Minibinder variants against a Bacteroidota RNA polymerase sigma factor

The binder covers a surface formed by two helical segments and a loop of an RNA polymerase sigma factor from Bacteroidota. Aromatic and aliphatic side chains lie there among polar and charged ones. The binder is a 68-residue minibinder, and every structure and binding effect described here comes from computation, with nothing measured.

Target sequence: MNEEKLVILLKAHERRAFAHLYDQYGAALYGVILRVVKAPEVAQEVLQDSFVKIWKNMDSYDPAKGSLFTWILQIARNTAIDKIRSKEYKESVLTNPIALNHSDAQKVIRSPVEYTGLESIVENLKPTLREIIDLIYFQGYTHVEAAEALALPLGTVKTRVKIAIRELRKLISN

Starting binder sequence: QKFRYNFSQLFNQFKLFRRLFPDEFGGLSDDDLRELAQKLLDEHKESDEDVVDTFEELFEKFLEFVNQ

Computed backbone of the complex, before any changes:
């Protein structure tokens, strides 16, 4: 199913289109979320919250502003960042600081939408593109913060983000 | 290579179905969803060839149980 048809069906609230979206992108979104929140159980919760937001807000998606993947990725990233900034999450961290590391808990438990291949996909990007994706999508930097951290003009950061997302979309599609 | 759902994963997925489609499934209690998750888990263990991996496959099974 091509993206154009998928968007039409999603805006019409066709359940099979949503199922296709979840099956196609769920693992990629989970991987992005997991790098932000670190804990698999929290990442699963955030993934579900993200898809509920996508489903409820599909009318707001504008193809002229960017690809569907870019839009859903931004929702997932923002949901994950909001989660780590929440009072409940901060209180959990203070009580159980080890649970948020790359701890043995992640080594022992594999989720059904585990980050299968996302790390490999990102490593296929050119180093300059991978660096941008890591700061913005995995570490939660804004475009402005990434520009400052990398000593790059903001326009350069925006361009590299567009290129990086295009490359990731190609890898996820096939 | 097959990934198998555990009870917690099935229950969480069924809660997602309820959140996505409240008009159809909002009346299902958590206990109803736990019962459905257990039924599917039991059915899945009986057949190695009947693997439910995708959202759509899982949703179709959910509908079968709800409509019984």
């Amino acid at each position: 199913m091509n993206e154009e048809k998928l968007v039409i069906l999603l805006k019409a609230h066709e359940r099979r289109a949503f199922a296709h979206l979840y099956d196609q992108y769920g693992a990629a979104l989970y991987g992005v979320i997991l790098r932000v929140v670190k804990a698999p159980e929290v990442a699963q919760e955030v993934l579900q919250d993200s898809f509920v937001k996508i489903w409820k807000n599909m009318d707001s998606y504008d193809p002229a502003k960017g690809s569907l993947f870019t839009w859903i990725l931004q929702i997932a990233r923002n949901t994950a960042i909001d989660k780590i900034r929440s009072k409940e999450y901060k209180e959990s961290v203070l009580t159980n600081p080890i649970a948020l590391n790359h701890s043995d808990a992640q080594k022992v438990i594999r989720s059904p939408v585990e980050y299968t291949g996302l790390e490999s996909i990102v490593e296929n990007l050119k180093p300059t593109l991978r660096e941008i994706i890591d700061l913005i999508y995995f570490q939660g930097y804004t475009h402005v913060e990434a520009a400052e951290a990398l000593a790059l003009p903001l326009g350069t950061v925006k361009t590299r983000v567009k290129i990086a997302i295009r490359e990731l979309r190609k890898l996820i599609s096939n | 290579q097959k990934f198998r759902y555990n009870f917690s994963q099935l229950f969480n997925q069924f809660k997602l179905f309820r959140r996505l489609f409240p008009d159809e499934f909002g009346g299902l209690s958590d206990d109803d969803l736990r019962e459905l998750a257990q039924k599917l888990l039991d059915e899945h263990k009986e057949s190695d060839e009947d693997v439910v991996d995708t959202f759509e496959e899982l949703f179709e099974k959910f509908l079968e149980f709800v409509n019984q």

Each mutant makes one replacement in the binder and is compared with the parent sequence, meaning the best design up to that point.

1. Binder R19, in helix 1, forms a salt bridge with target D49 and rests against target V52. Does R19K hurt or help binding? It is predicted to hurt, so R19 stays. No reliable bound arrangement emerges. Lysine keeps the positive charge, which suggests that arginine's reach or broad guanidinium group also matters.

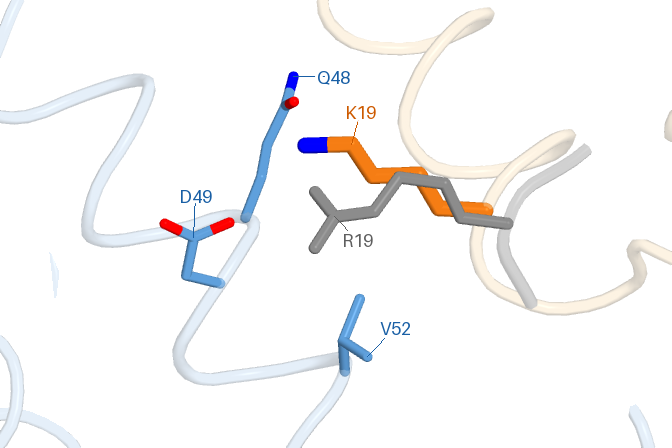
R19K is shown with the old side chain in gray, the new one in orange, and target Q48, D49 and V52 in blue. The close-ups each come from a single predicted structure, whose polar contacts are dashed; a bond that most other predictions lack is treated as absent in the text.

2. If R19Y replaced that same partner of target D49 and V52, would binding suffer? Yes, predicted binding suffers, and the parent sequence stands. This mutant cannot be placed on the target with confidence either. Tyrosine offers packing surface but no salt bridge, so the site probably favors arginine's charge and shape together.

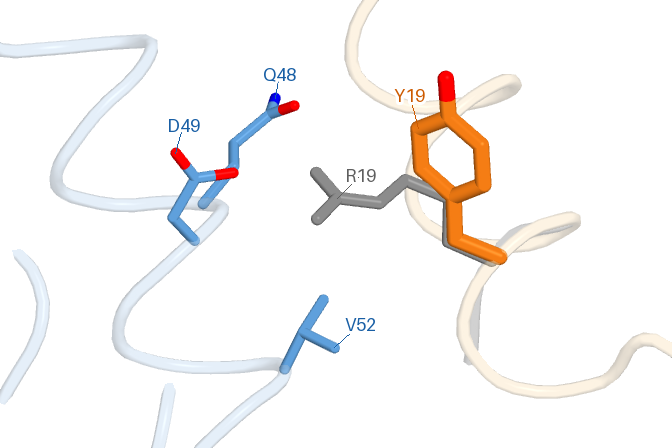
R19Y is laid onto the earlier design's pose beside target Q48, D49 and V52.

3. Binder T54, in the loop before helix 3, lies against target D23. Does binding rise after T54Y? No, it is computed to fall, and T54 is kept. The mutant's position on the target is uncertain. A large ring may fit poorly where a small polar residue leads into the helix.

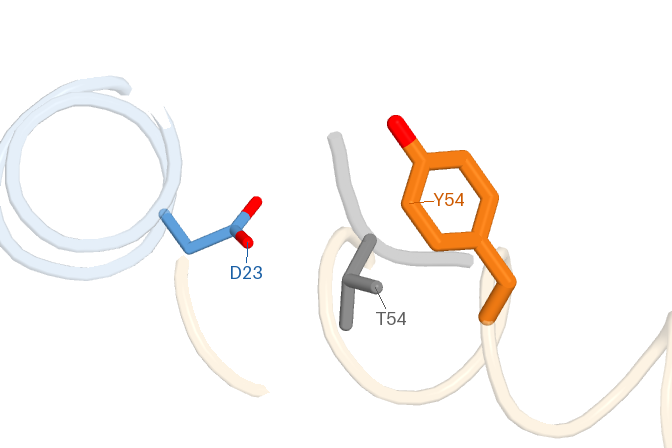
T54Y is overlaid on the earlier design's pose near target D23.

4. Binder E35, in helix 2, has no consistent contact with the target. Is binding lost with E35K? No, it is essentially preserved in the prediction, and without a gain E35 stays. Lysine also finds no lasting partner, which probably explains why reversing the charge matters so little.

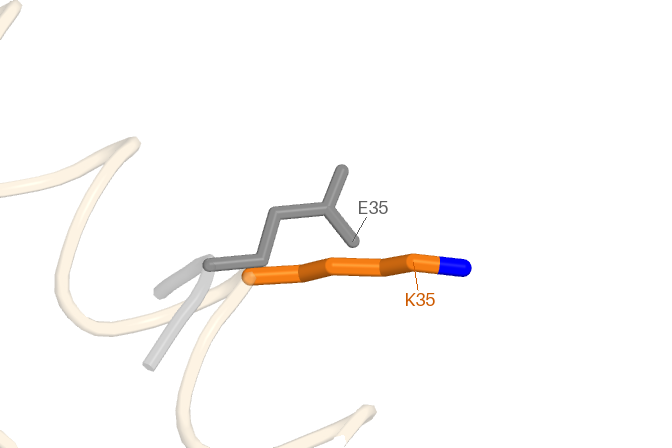
E35K is shown with no target residue close enough to draw.

5. Binder E56, in helix 3, sits against target A19. What would you expect E56K to do to binding, if anything? The expected effect is to weaken it, so E56 remains. No dependable complex is obtained. Target R15 and R16 lie on this part of the surface and may repel the added positive charge.

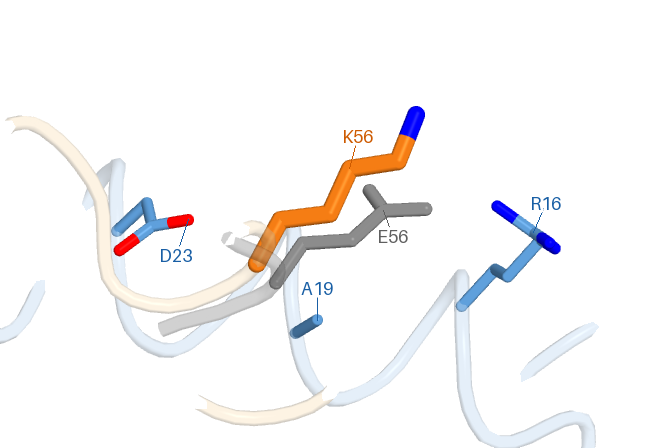
E56K is laid onto the earlier design's pose with target R16, A19 and D23.

6. Binder L16, in helix 1, packs against target Q48. How does the L16D mutant bind compared with the parent sequence? It is predicted to bind more weakly and is set aside. Its placement is unresolved, but exchanging leucine for a short, charged side chain plausibly sacrifices packing and makes burial costly.

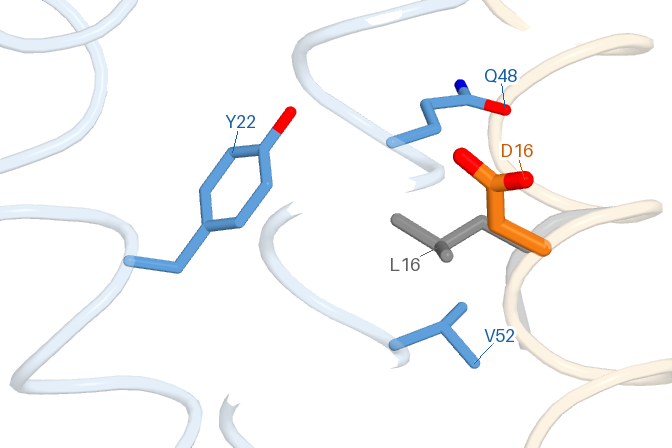
L16D is overlaid on the earlier design's pose near target Y22, Q48 and V52.

7. Does L16T, which gives that same neighbor of target Q48 a small, neutral side chain, hurt or help? It hurts modelled binding, and L16 stays. Again there is no trustworthy bound structure. Charge cannot explain both results, so leucine's hydrophobic bulk is the likelier requirement.

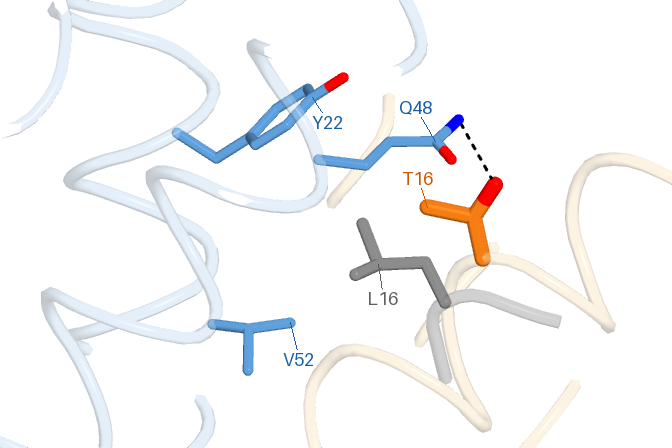
L16T is shown with target Y22, Q48 and V52.

8. Binder F59, in helix 3, leans on target R15. Would binding suffer with F59Y? No, predicted binding improves, and Y59 enters the parent sequence. The ring still meets target R15. Binder L16 gains contact with target Y22 and binder E56 forms a salt bridge with target R15, while the bridges from binder E24 to target R15 and binder E60 to target R16 disappear. A more polar ring may suit the arginine, though the rearranged contacts could also contribute.

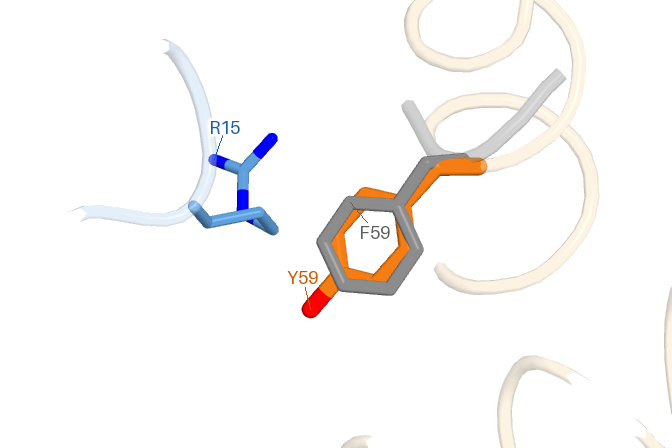
F59Y is shown beside target R15.

9. Binder L20, in helix 1, nestles among target F18, V52 and W55, with a backbone hydrogen bond to that tryptophan. Does binding rise after L20F? No, it falls sharply in the prediction, and L20 is retained. No convincing bound arrangement remains. The rigid, larger ring is probably too much for this hydrophobic pocket.

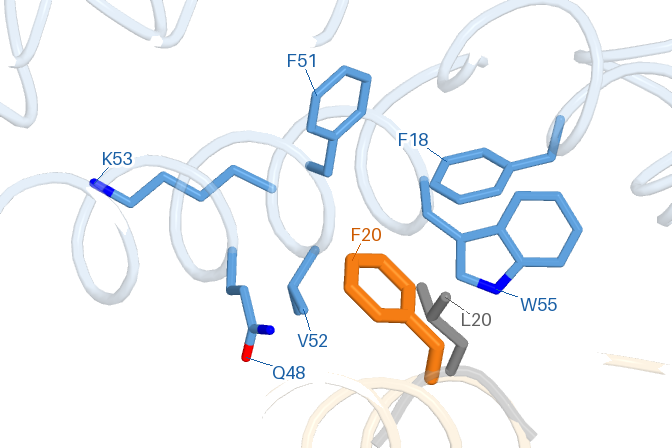
L20F is laid onto the earlier design's pose among target F18, Q48, F51, V52, K53 and W55.

10. Binder F55, in helix 3, contacts target F18, A19 and Y22 and makes a backbone hydrogen bond to target D23. Is binding lost with F55Y? Yes, computed binding declines, so F55 stays. The binder shifts, and tyrosine keeps those contacts except the one with target F18. Binder E24 takes over the salt bridge to target R15 from binder E56, which settles against target A19, and binder L16 leaves target Y22. The hydroxyl seems poorly suited to this nonpolar patch.

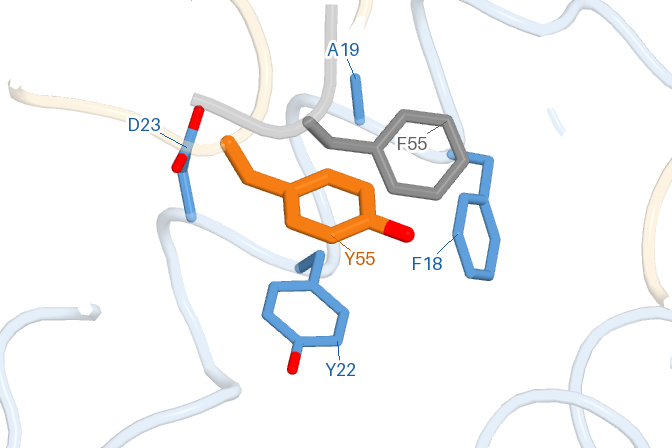
F55Y is shown with target F18, A19, Y22 and D23.

11. Binder F65, in helix 3, makes no sustained target contact. What would you expect F65L to do to binding? It is predicted to strengthen it, and L65 is carried forward. Leucine has no regular target partner either, so the contacts do not explain the gain.

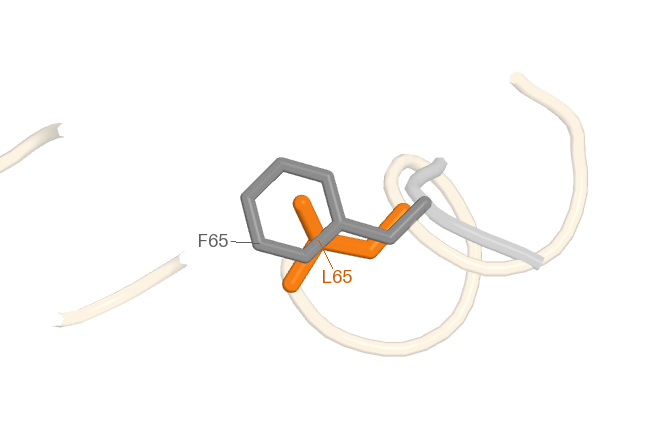
F65L is shown with the old binder laid onto the new pose and no target residue near enough to draw.

12. Binder D50, in strand 2, also lacks a stable target contact. How does the D50V mutant compare with the parent sequence? It is predicted to bind far more tightly and becomes the parent sequence. Valine does not engage the target steadily, but the binder shifts, and binder F3 gains contact with target Y22 as binder L16 loses it. Valine favors strands, so it may help indirectly by supporting the fold.

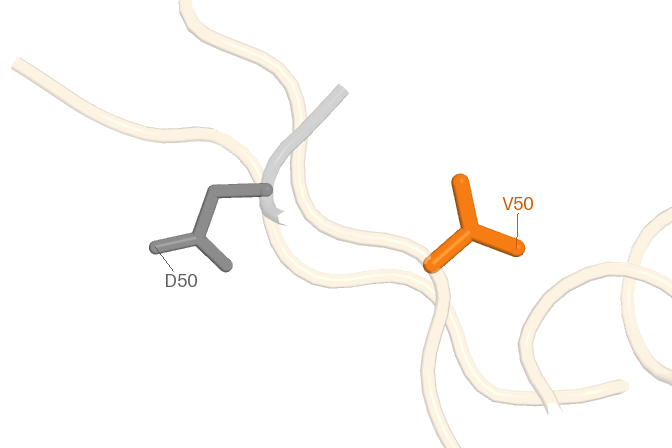
D50V is shown with the old binder overlaid on the new pose and no target residue within drawing range.

13. Binder L20 occupies the pocket of target F18, V52 and W55. Does L20I hurt or help? It hurts predicted binding, and leucine stays. Isoleucine keeps the same partners and backbone hydrogen bond, but the binder moves. Binder Y5 meets target P112, and binder L16 replaces binder F3 against target Y22. Together with L20F, this suggests that the pocket selects for shape as well as hydrophobicity.

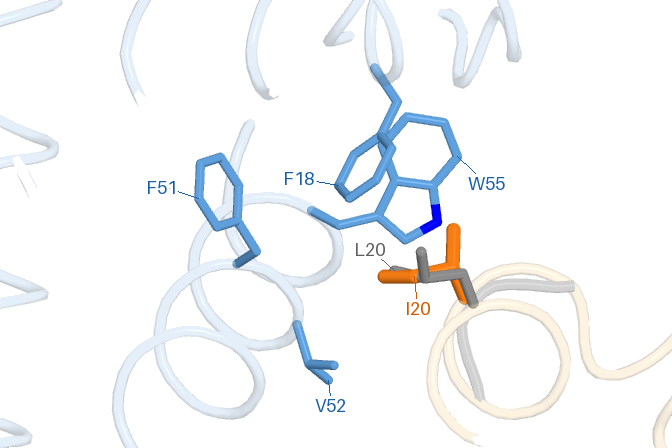
L20I is shown among target F18, F51, V52 and W55.

14. Binder F21, in the loop after helix 1, lies against target R15 and W55. Would binding suffer with F21Q? Yes, modelled binding suffers greatly, and F21 is kept. The mutant has no well-defined position on the target. Flexible, polar glutamine probably cannot replace a flat ring against arginine and tryptophan.

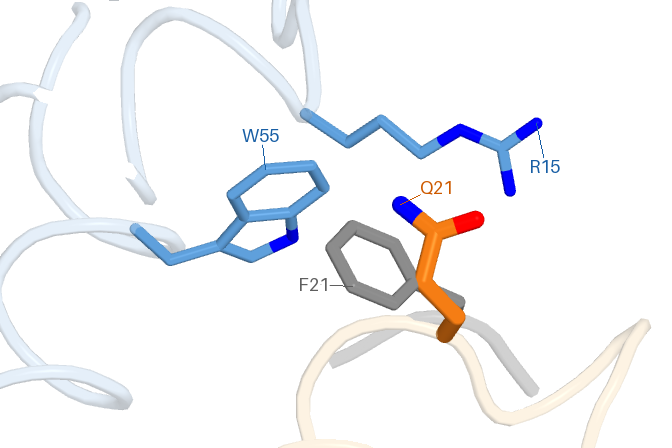
F21Q is shown with target R15 and W55.

15. Binder N12, in helix 1, only grazes target Q48 in the parent sequence. Does binding rise after N12Q? No, it stays roughly flat in the prediction, so N12 remains. Glutamine makes similarly faint contact, and the longer amide apparently adds little.

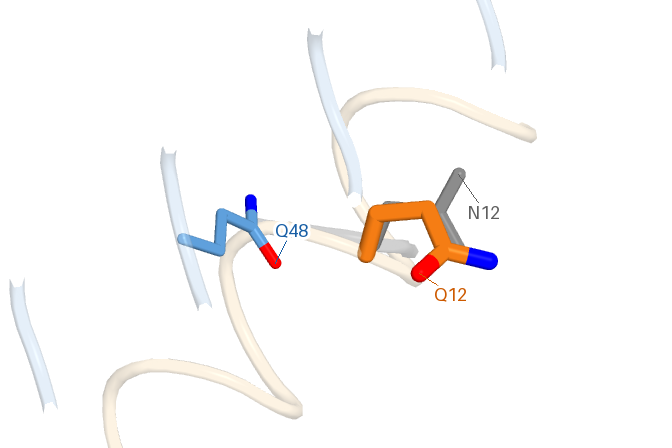
N12Q is shown beside target Q48.

16. Binder F3, in strand 1, rests on target Y22 and L118. Is binding lost with F3Y? No, the prediction is a gain, and Y3 joins the parent sequence. Tyrosine packs against target Y22, D23 and V113 and forms a hydrogen bond to that aspartate. The benefit likely comes from keeping aromatic packing while giving the hydroxyl a partner.

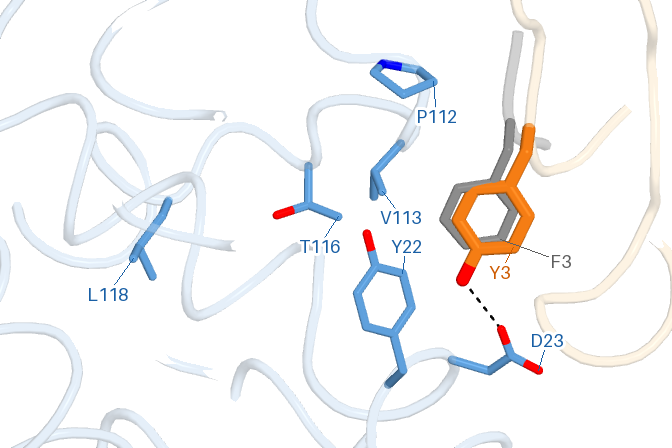
F3Y is shown with target Y22, D23, P112, V113, T116 and L118.

17. Binder E60, in helix 3, now just brushes target R15. What would you expect E60Y to do to binding? It is expected to weaken it greatly, so E60 stays. Tyrosine forms a hydrogen bond to target R16. At target R15, binder Y59 trades packing for a hydrogen bond, and the salt bridge passes to binder E24 from binder E56, which now meets target A19. Removing negative charge and adding bulk may unsettle this arginine-rich patch.

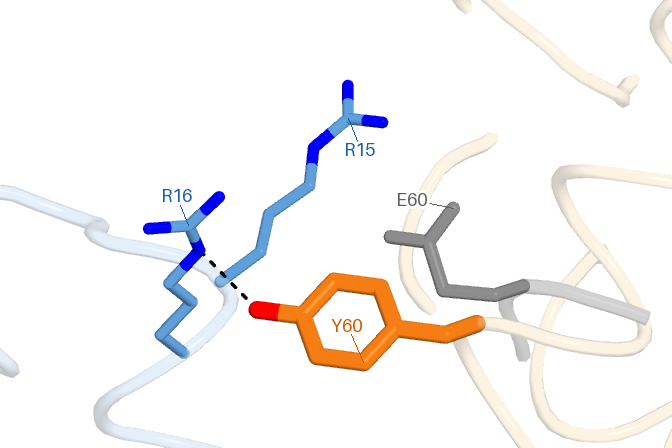
E60Y is shown beside target R15 and R16.

The best design overall carries F3Y, D50V, F59Y and F65L. It is predicted to bind far better than the start, with a confidently modelled interface.

Final binder sequence: QKYRYNFSQLFNQFKLFRRLFPDEFGGLSDDDLRELAQKLLDEHKESDEVVVDTFEELYEKFLELVNQ

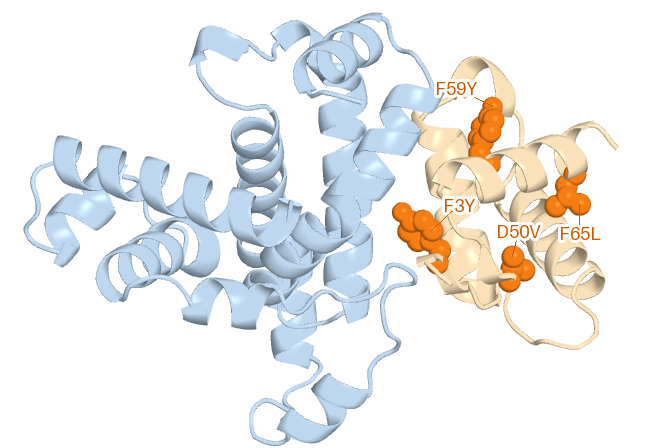
The whole final complex has the target in pale blue, the binder in pale orange, and side chains that differ from the start as orange spheres.

The predictions favor a closely fitted hydrophobic center. Binder L20 sits among target F18, V52 and W55, binder F21 lies against target R15 and W55, and binder F55 covers target F18, A19 and Y22. Binder L16 adds nonpolar bulk beside target Q48. Around this center, they favor arginine at binder position 19 for target D49, and glutamates at binder positions 56 and 60 near target R15 and R16. Tyrosine is preferred where the ring has a polar neighbor, at binder position 3 beside target D23 and at binder position 59 beside target R15.

Binder R4, Y5 and Q9 also meet the target loop around P112, although no mutant tests them. Away from the interface, binder V50 and L65 improve predicted binding, possibly through the fold.

On the binder, the predictions argue against an aromatic or beta-branched residue at 20, small polar residues at 16, losing the ring at 21, a bulky ring at 54 or 60, a hydroxyl on the ring at 55, and positive charge at 56. Even conservative replacements such as R19K and L20I are computed to weaken binding.